# Mutational analysis of a minibinder against a hemerythrin-like protein

The surface covered by the binder was a largely helical face of a hemerythrin-like domain-containing protein from Actinomycetota. It consisted of a hydrophobic groove with charged edges and, to one side, a patch of cysteines and polar residues. The binder was an 83-residue miniprotein.

Target sequence: MSLVQWSDDLKTGVCGVDCQHKALIRMLSGLYSIAEKSQDREVVSEAASLLADFVVEHFQCEEKTMRDIVYPAYESHKKQHDEFACKVAEIVQHFDESGDNGSLTTSVQSYMVPWLIEHFTKTDKEMAGFIAGGPSGKAA

Starting binder sequence: SSRFIRISGISPDVLYKEMGAPDGARENSDGSAVLFFESEEDADKLIEIAKKHGASYAEVPESEFVASSLLYIFLAFLRLLRR

Here is the predicted structure of the unmutated complex.
């Protein structure tokens, strides 16, 4: 059973962004499943670590795009990225220290999933609108 | 089973409109890309679209796909999930 699934409602319309978002959704559901069923702490820890690394790399890709296009809301968008990446790192560290699968599945379900859905559907859609040539370059 | 397809001669926007996001993508500086699909059905659909638009395509090994940390991380994760 999948915790969260990719759907057309999550599309920003930018192919590269949507491909990485689809992969991230796949990893969220995968981590939840691994943490639910695996008694191997090292497997769970490695999966959580890979998710955290993917988040950082994905955000860096978006941030590079935002810098390249001189995105007006770059700083506020990056602030959201930094806040989430920091929290994910804390969640992974907590699991590495405690081995508590239940705390990890709760963090995925109750924090990571809703945060990313909101970010994808609001903040990233604003960026995608600018990329598509919305009111970009508007001085007013 | 997972498939990796190198494609060129079609714009990413056209591909996206016709089939949506692949499961993974690596863009090359020459304008080609290697696309990853977990589903054989989606890979076959890509090939159909490539033929329709006169694009060049070839199946390639996974080793040609892994060129960035992001793709490496995702494939490593999928291996854990499958084991």
């Amino acid at each position: 059973m999948s915790l969260v699934q990719w759907s057309d409602d999550l599309k920003t319309g930018v192919c590269g962004v949507d491909c990485q978002h689809k992969a991230l959704i796949r990893m969220l559901s995968g981590l939840y499943s691994i943490a639910e069923k695996s008694q191997d702490r090292e497997v769970v820890s490695e999966a959580a670590s890979l998710l955290a690394d993917f988040v950082v790399e994905h955000f860096q890709c978006e941030e590079k795009t935002m810098r390249d296009i001189v995105y007006p809301a770059y700083e506020s968008h990056k602030k959201q990225h930094d806040e989430f990446a920091c929290k994910v790192a804390e969640i992974v560290q907590h699991f590495d220290e405690s081995g508590d699968n239940g705390s990890l599945t709760t963090s995925v379900q109750s924090y990571m999933v809703p945060w990313l859905i909101e970010h994808f559907t609001k903040t990233d859609k604003e960026m995608a609108g600018f990329i598509a040539g919305g009111p970009s370059g508007k001085a007013a | 089973s997972s498939r990796f397809i190198r494609i060129s001669g079609i714009s990413p926007d056209v591909l996206y409109k016709e089939m949506g996001a692949p499961d993974g993508a690596r863009e090359n500086s020459d304008g080609s890309a290697v696309l990853f699909f977990e589903s054989e059905e989606d890979a076959d659909k890509l090939i159909e679209i490539a033929k329709k638009h006169g694009a060049s395509y070839a199946e390639v090994p996974e080793s040609e796909f892994v060129a960035s940390s992001l793709l490496y991380i995702f494939l490593a994760f999928l291996r854990l999930l499958r084991r």

The binder's third helix laid L70, I73, F74, F77, L80 and L81 along the groove, around target M27, L50 and F54. Binder Y16 and A21 covered the neighbouring patch, while binder D23 and E38 formed salt bridges with target K22 and R26, respectively.

All structures and binding changes described here were predicted computationally, not observed. Each design was made by mutating the current lead, initially the starting binder.

## 1. F74H

F74, in the third helix, lay against target A23, R26, M27 and F54. Carrying F74H, the modelled complex appeared less stable than that of the current lead, and the mutation was dropped. Histidine kept target A23 and F54 but lost R26 and M27. A new salt bridge from binder D23 to target R26 apparently did not offset the reduced packing.

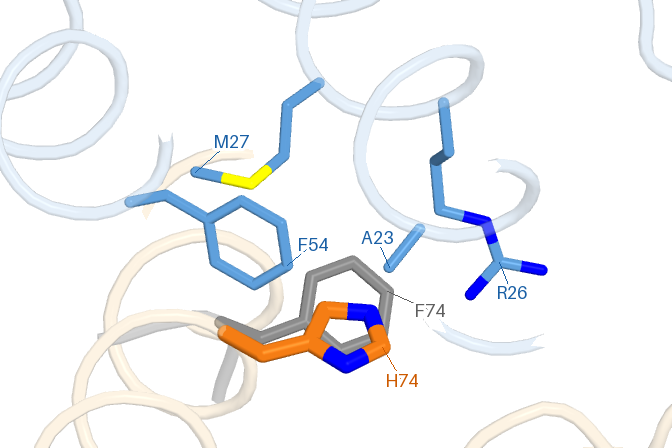
F74H beside target A23, R26, M27 and F54, with the old side chain gray, the new one orange and target residues blue. These views use one predicted model apiece and draw its polar contacts as dashes; the description keeps to bonds found in a majority of the models.

## 2. F77L

F77, a helical turn further on, sat among target M27, G30, L31, A47 and L50. Against the current lead, predicted binding with F77L was far weaker, and the lead stood. The variant could not be placed reliably on the target. Leucine, although hydrophobic, was probably too small for the hollow beside target G30 and A47.

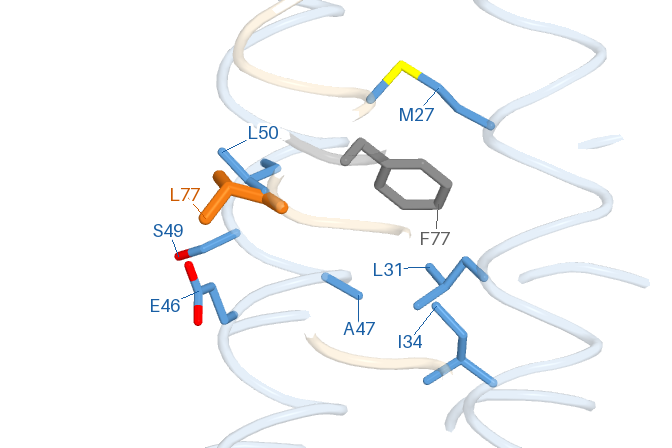
F77L overlaid on the earlier pose, near target M27, L31, A47 and L50.

## 3. Y16F/A76R

Y16, in the first helix, touched target K11, G13 and C15 and hydrogen-bonded to D18; A76, in the third, touched target L50. The Y16F/A76R mutant was expected to bind less avidly than the current lead and was discarded. Phenylalanine preserved the packing without the hydrogen bond, while arginine added a salt bridge to target E46. The missing hydroxyl may have outweighed that gain, although neither mutation was tested alone.

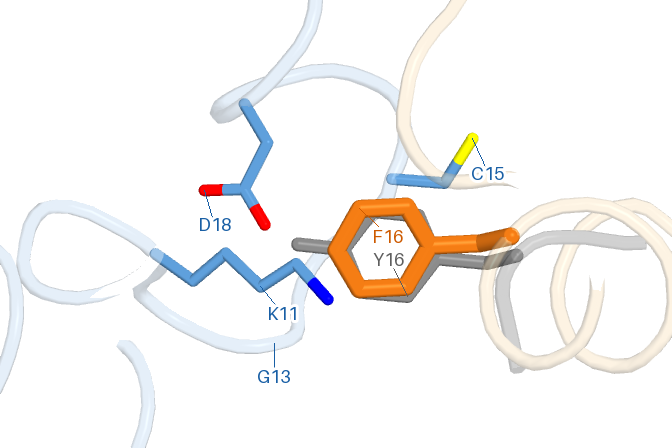
Y16F with target K11, G13, C15 and D18.

## 4. L70Q/F74I

L70, in the third helix, rested on target Q20, F54 and E57, next to the contacts of binder F74 with target A23, R26, M27 and F54. Of the current lead and this variant, the better predicted binder was the lead. Glutamine hydrogen-bonded to target Q20 and the E57 backbone, while isoleucine did not reach target R26. Either partly burying an amide or losing the ring could have been costly.

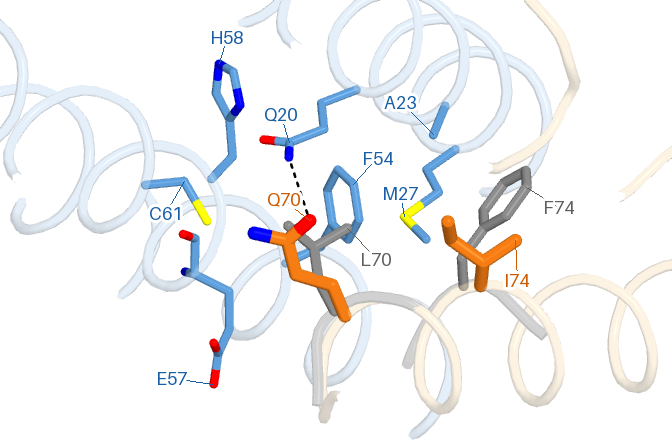
L70Q/F74I among target Q20, A23, M27, F54 and E57.

## 5. G54K

Binder G54 occupied a loop with no lasting target contact. The G54K variant was predicted to bind about as strongly as the current lead and was not adopted. Lysine also stayed clear of the target, which probably explained the indifference.

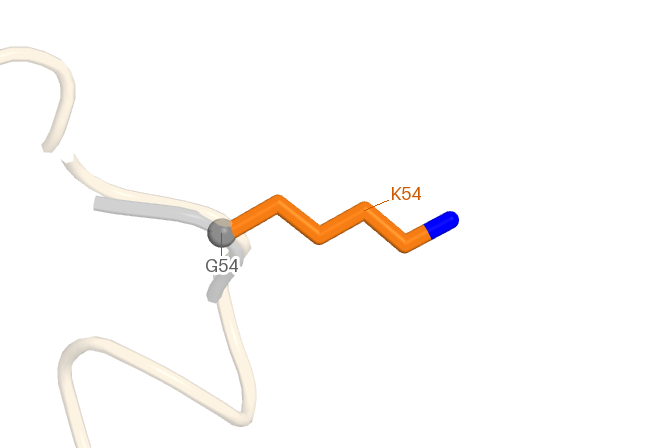
G54K, with no target residue near enough to draw.

## 6. L81D

L81, late in the third helix, covered target G30 and I34. Carrying L81D, the computed complex appeared far less stable than that of the current lead, which was kept. No dependable binding geometry emerged. Aspartate would presumably have shed water against a nonpolar surface that offered no compensating charge.

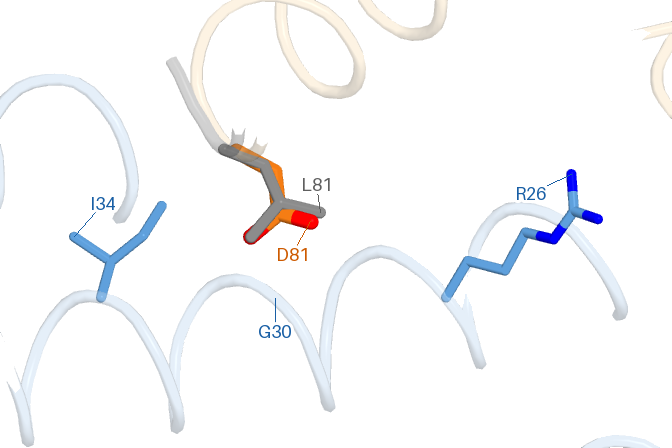
L81D near target R26, G30 and I34.

## 7. F74N/F77Y

Binder F74 and F77 shared target M27, the former extending to target F54 and the latter to L31 and L50. Relative to the current lead, F74N/F77Y gave much weaker predicted binding and was rejected. Its position on the target was uncertain. Both mutations introduced polar groups into the groove, and either could have been responsible.

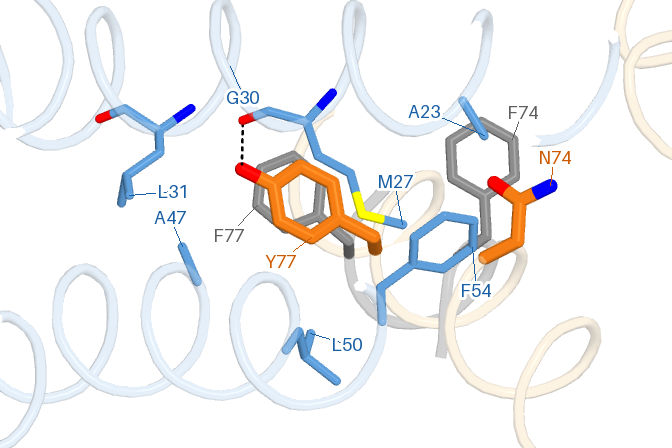
F74N/F77Y with target A23, M27, L31, L50 and F54.

## 8. F77H

F77 filled the pocket lined by target M27, L31, A47 and L50. The F77H mutant was expected to bind far less avidly than the current lead and was set aside. Its contacts could not be assigned with confidence. A flat ring seemed insufficient here, perhaps because imidazole is smaller and needs hydrogen-bond partners.

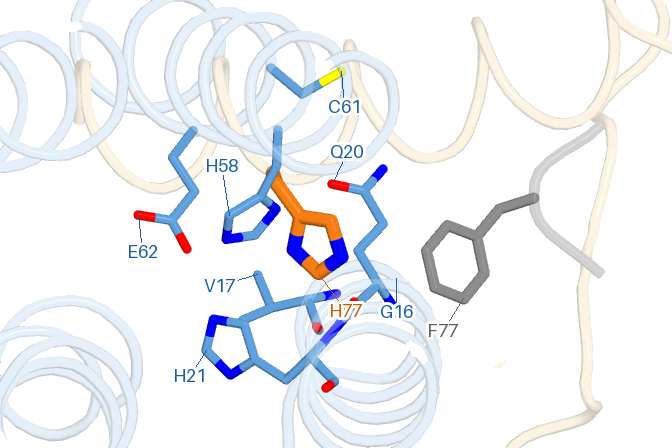
F77H superimposed on the earlier pose, with target Q20, H21, H58 and C61 among the residues drawn.

## 9. L70E/L80T

Toward opposite ends of the binding helix, L70 contacted target Q20, F54 and E57, and L80 contacted target E46 and A47. Of the two, the current lead and L70E/L80T, the better computed binder was by far the lead. The variant had no well-defined bound arrangement. Glutamate may have been repelled by target E57, while threonine offers less nonpolar surface and favours helices less than leucine.

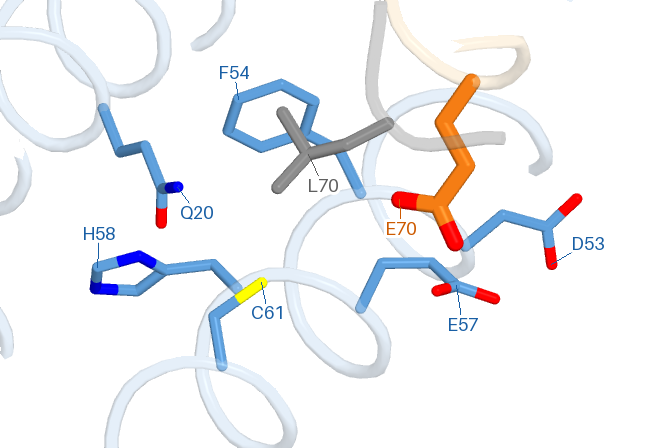
L70E laid onto the earlier pose, near target Q20, D53, F54 and E57.

## 10. A25G/F77Y

A25, in the second strand, grazed target C19, while F77 was enclosed by target M27, L31 and their neighbours. The A25G/F77Y variant was predicted to bind much less strongly than the current lead and was dropped. No trustworthy pose resulted. As in design 7, the tyrosine hydroxyl may have suited the pocket poorly, though glycine could also have loosened the strand.

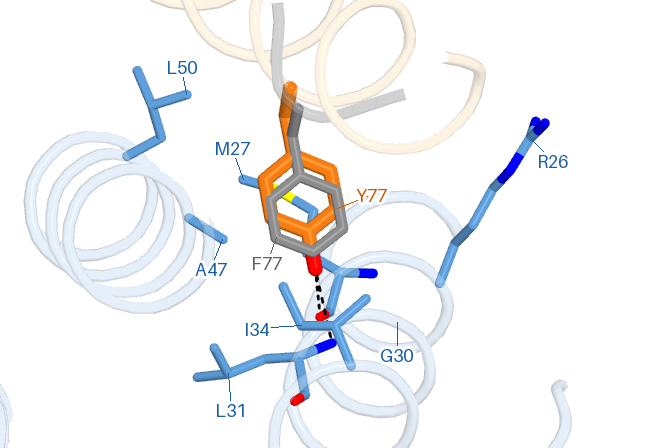
F77Y among target M27, G30, L31, A47 and L50.

## 11. D23V/I73L

D23, in the second strand, paired with target K22; I73, in the third helix, met target L50, D53 and F54. Carrying D23V/I73L, the modelled complex appeared less stable than that of the current lead, which remained. Valine only brushed target C19, K22 and A23, and leucine lost target L50. Binder Y16 also lost target K11, G13 and its hydrogen bond to D18, suggesting a disturbance beyond the missing salt bridge.

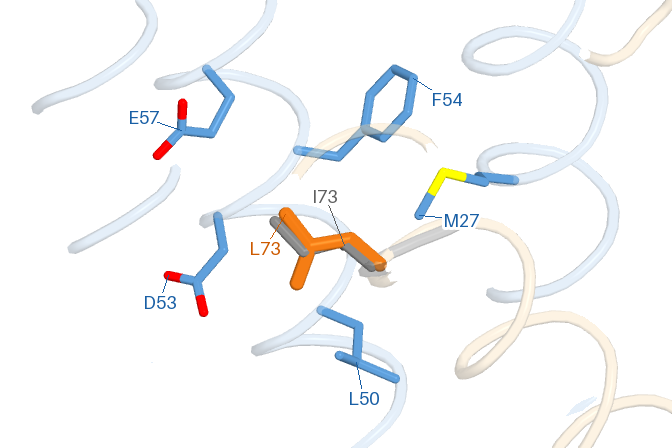
I73L beside target L50, D53 and F54.

## 12. L70Q/F77L

L70 adjoined target Q20, F54 and E57, and F77 occupied the hollow at target G30. Compared with the current lead, L70Q/F77L was computed to be a far weaker binder and was discarded. Its placement was unresolved. F77L alone had behaved similarly and was probably sufficient to explain the loss.

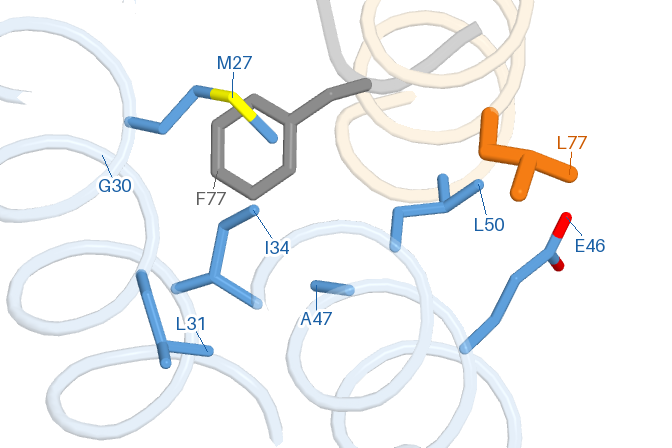
F77L overlaid on the earlier pose, amid target M27, G30, L31, A47 and L50.

## 13. P12L

P12, in the first helix, made no persistent contact with the target. The P12L mutant was expected to bind much as the current lead did, and the lead was unchanged. Leucine skimmed target C15, while binder Y16 lost target G13 and binder A21 lost target D18. These shifts apparently mattered little or cancelled.

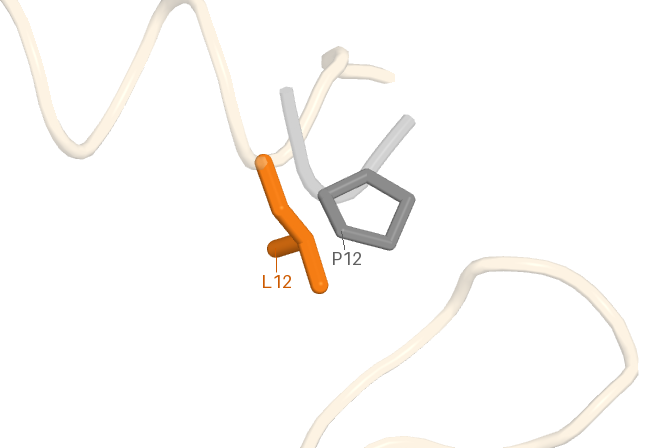
P12L, with no target residue within drawing distance.

## 14. Y16W/L80H

Y16 lay across target K11, G13 and C15 and hydrogen-bonded to D18, while L80 leaned on target E46 and A47. Between the current lead and Y16W/L80H, the prediction heavily favoured the lead. No reliable complex was obtained. Tryptophan is bulkier and lacks the hydroxyl, and histidine is more polar than leucine, but their effects could not be separated.

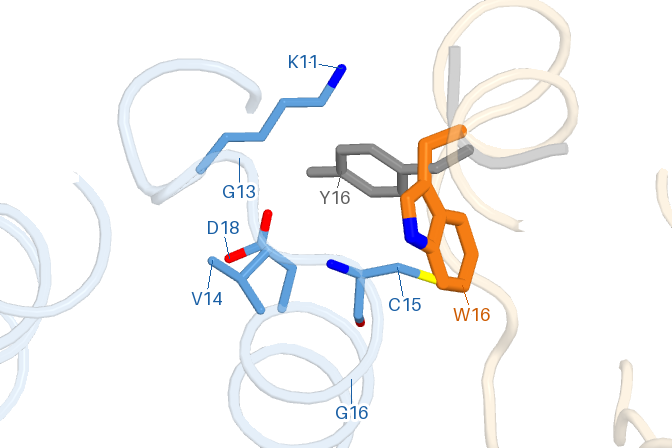
Y16W placed on the earlier pose, beside target K11, G13, C15 and D18.

## 15. F77M/L80K

Binder F77 and L80 both touched target A47, the former within the pocket and the latter beside target E46. The F77M/L80K variant was predicted to bind far less strongly than the current lead and was rejected. Its binding mode was uncertain, so no pairing of lysine with target E46 could be established. Flexible methionine may have been a poor substitute for the rigid ring.

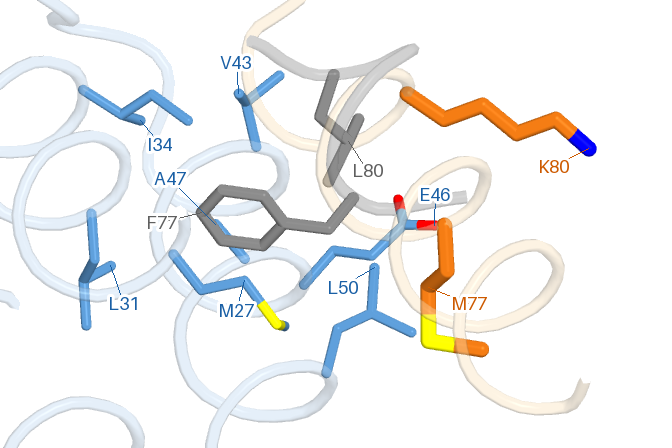
F77M/L80K superimposed on the earlier pose, near target M27, L31, E46, A47 and L50.

## 16. A25M/F74H

A25 made only glancing contact with target C19, whereas F74 engaged target A23, R26, M27 and F54. Carrying A25M/F74H, the modelled complex appeared far more stable than that of the current lead, and this design became the lead. Methionine reached target C15, and histidine contacted target A23, M27 and F54. Since F74H alone had been unfavourable, the gain pointed to A25M, whose long nonpolar side chain plausibly suited the cysteine.

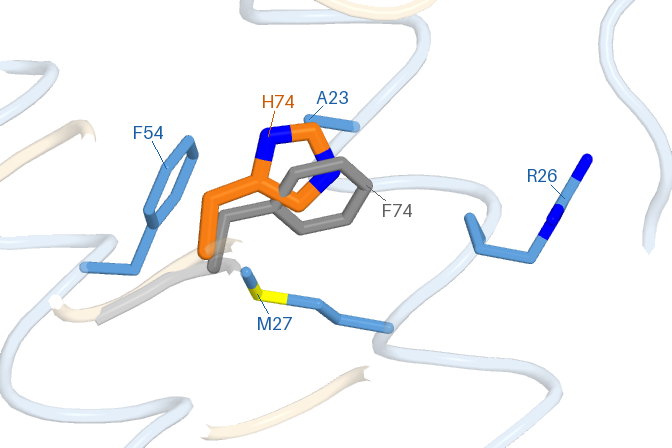
F74H with target A23, R26, M27 and F54.

## 17. R83Q

R83, the binder's last residue, lightly touched target V43. Against the current lead, predicted binding with R83Q was stronger, and the mutation was carried forward. Glutamine touched target V43 just as lightly, and binder H74 lost target M27. These contacts did not explain the improvement.

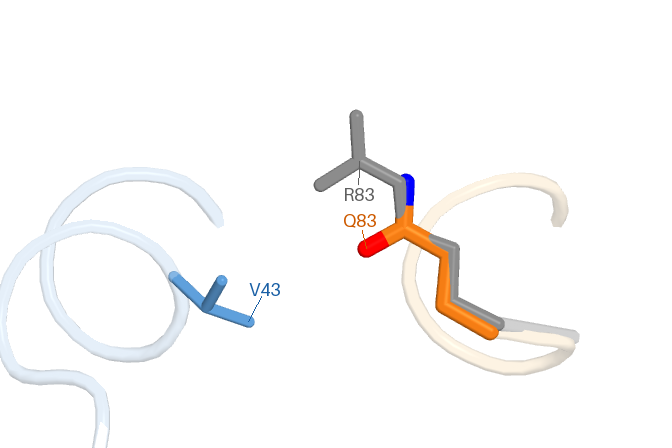
R83Q beside target V43.

## 18. P12L/S69H

P12 had no steady partner, while S69, in the third helix, rested against target E57. The P12L/S69H mutant was expected to bind more avidly than the current lead and replaced it. Leucine remained off the interface, and histidine lay against target E57, perhaps offering it a broader polar surface. The earlier neutrality of P12L made S69H the likelier cause, although that test used a different lead.

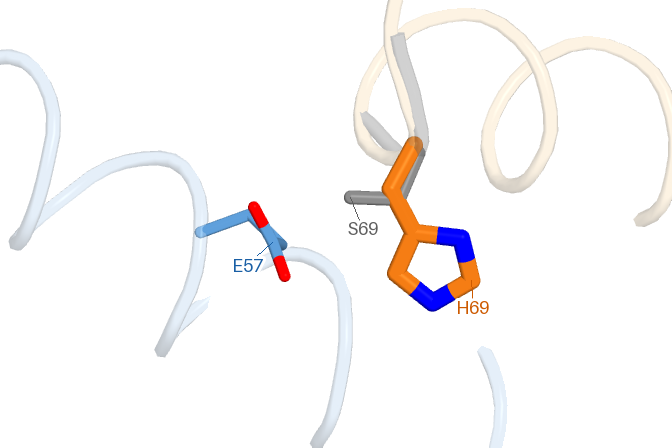
S69H next to target E57.

## 19. M25W/H74M

M25 contacted target C15, and H74 contacted target A23 and F54. Of the current lead and M25W/H74M, the better predicted binder was the lead, by a wide margin. Tryptophan met target G16 instead of C15, methionine kept the histidine's partners, and binder L70 lost a contact with target H58. The bulky indole may have fitted poorly, but neither mutation was isolated.

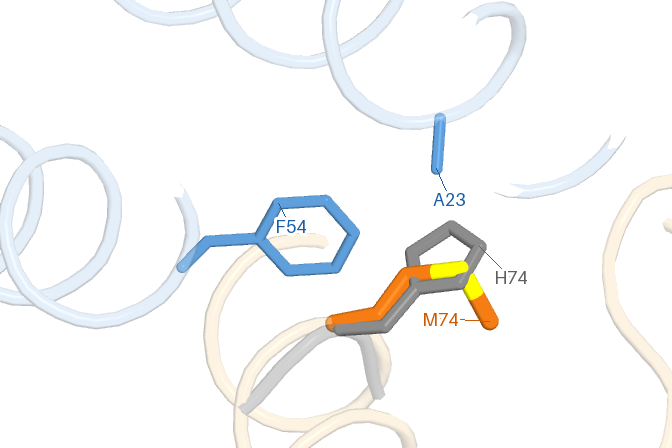
H74M beside target A23 and F54.

## What the target asked of a binder

The best design overall was design 18, which carried P12L/A25M/S69H/F74H/R83Q. It had a confidently modelled interface and was predicted to bind far more strongly than the starting binder.

Final binder sequence: SSRFIRISGISLDVLYKEMGAPDGMRENSDGSAVLFFESEEDADKLIEIAKKHGASYAEVPESEFVASHLLYIHLAFLRLLRQ

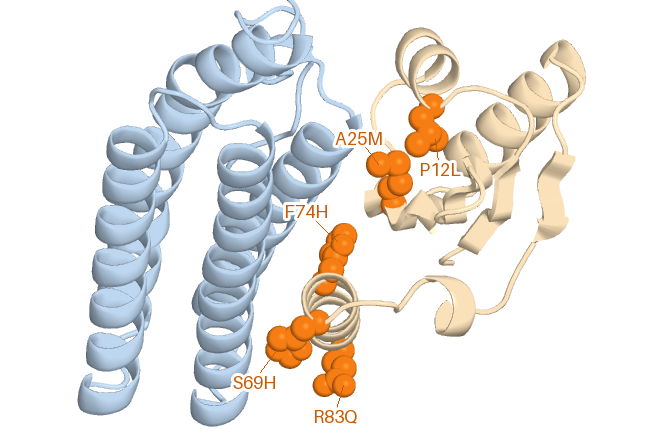
The whole final complex, with the target pale blue, the binder pale orange and side chains that differ from the start as orange spheres.

The predictions favoured a hydrophobic helical face centred on binder F77, in the pocket formed by target M27, G30, L31, A47 and L50. Every design that replaced this phenylalanine fared far worse. Binder L81 appeared to need a nonpolar side chain, and L70, I73 and L80 were best retained, although they were only mutated in pairs with other residues. Position 74 tolerated histidine, with no evidence that it surpassed phenylalanine.

Outside the groove, the predictions favoured methionine at binder position 25 to reach target C15, glutamine at 83 and probably histidine at 69. The best design also preserved the polar links from binder Y16, D23 and E38 to target D18, K22 and R26, respectively. The changes to avoid were a smaller or more polar residue at binder position 77, acidic residues on the hydrophobic face and, more tentatively, tryptophan at 16 or 25.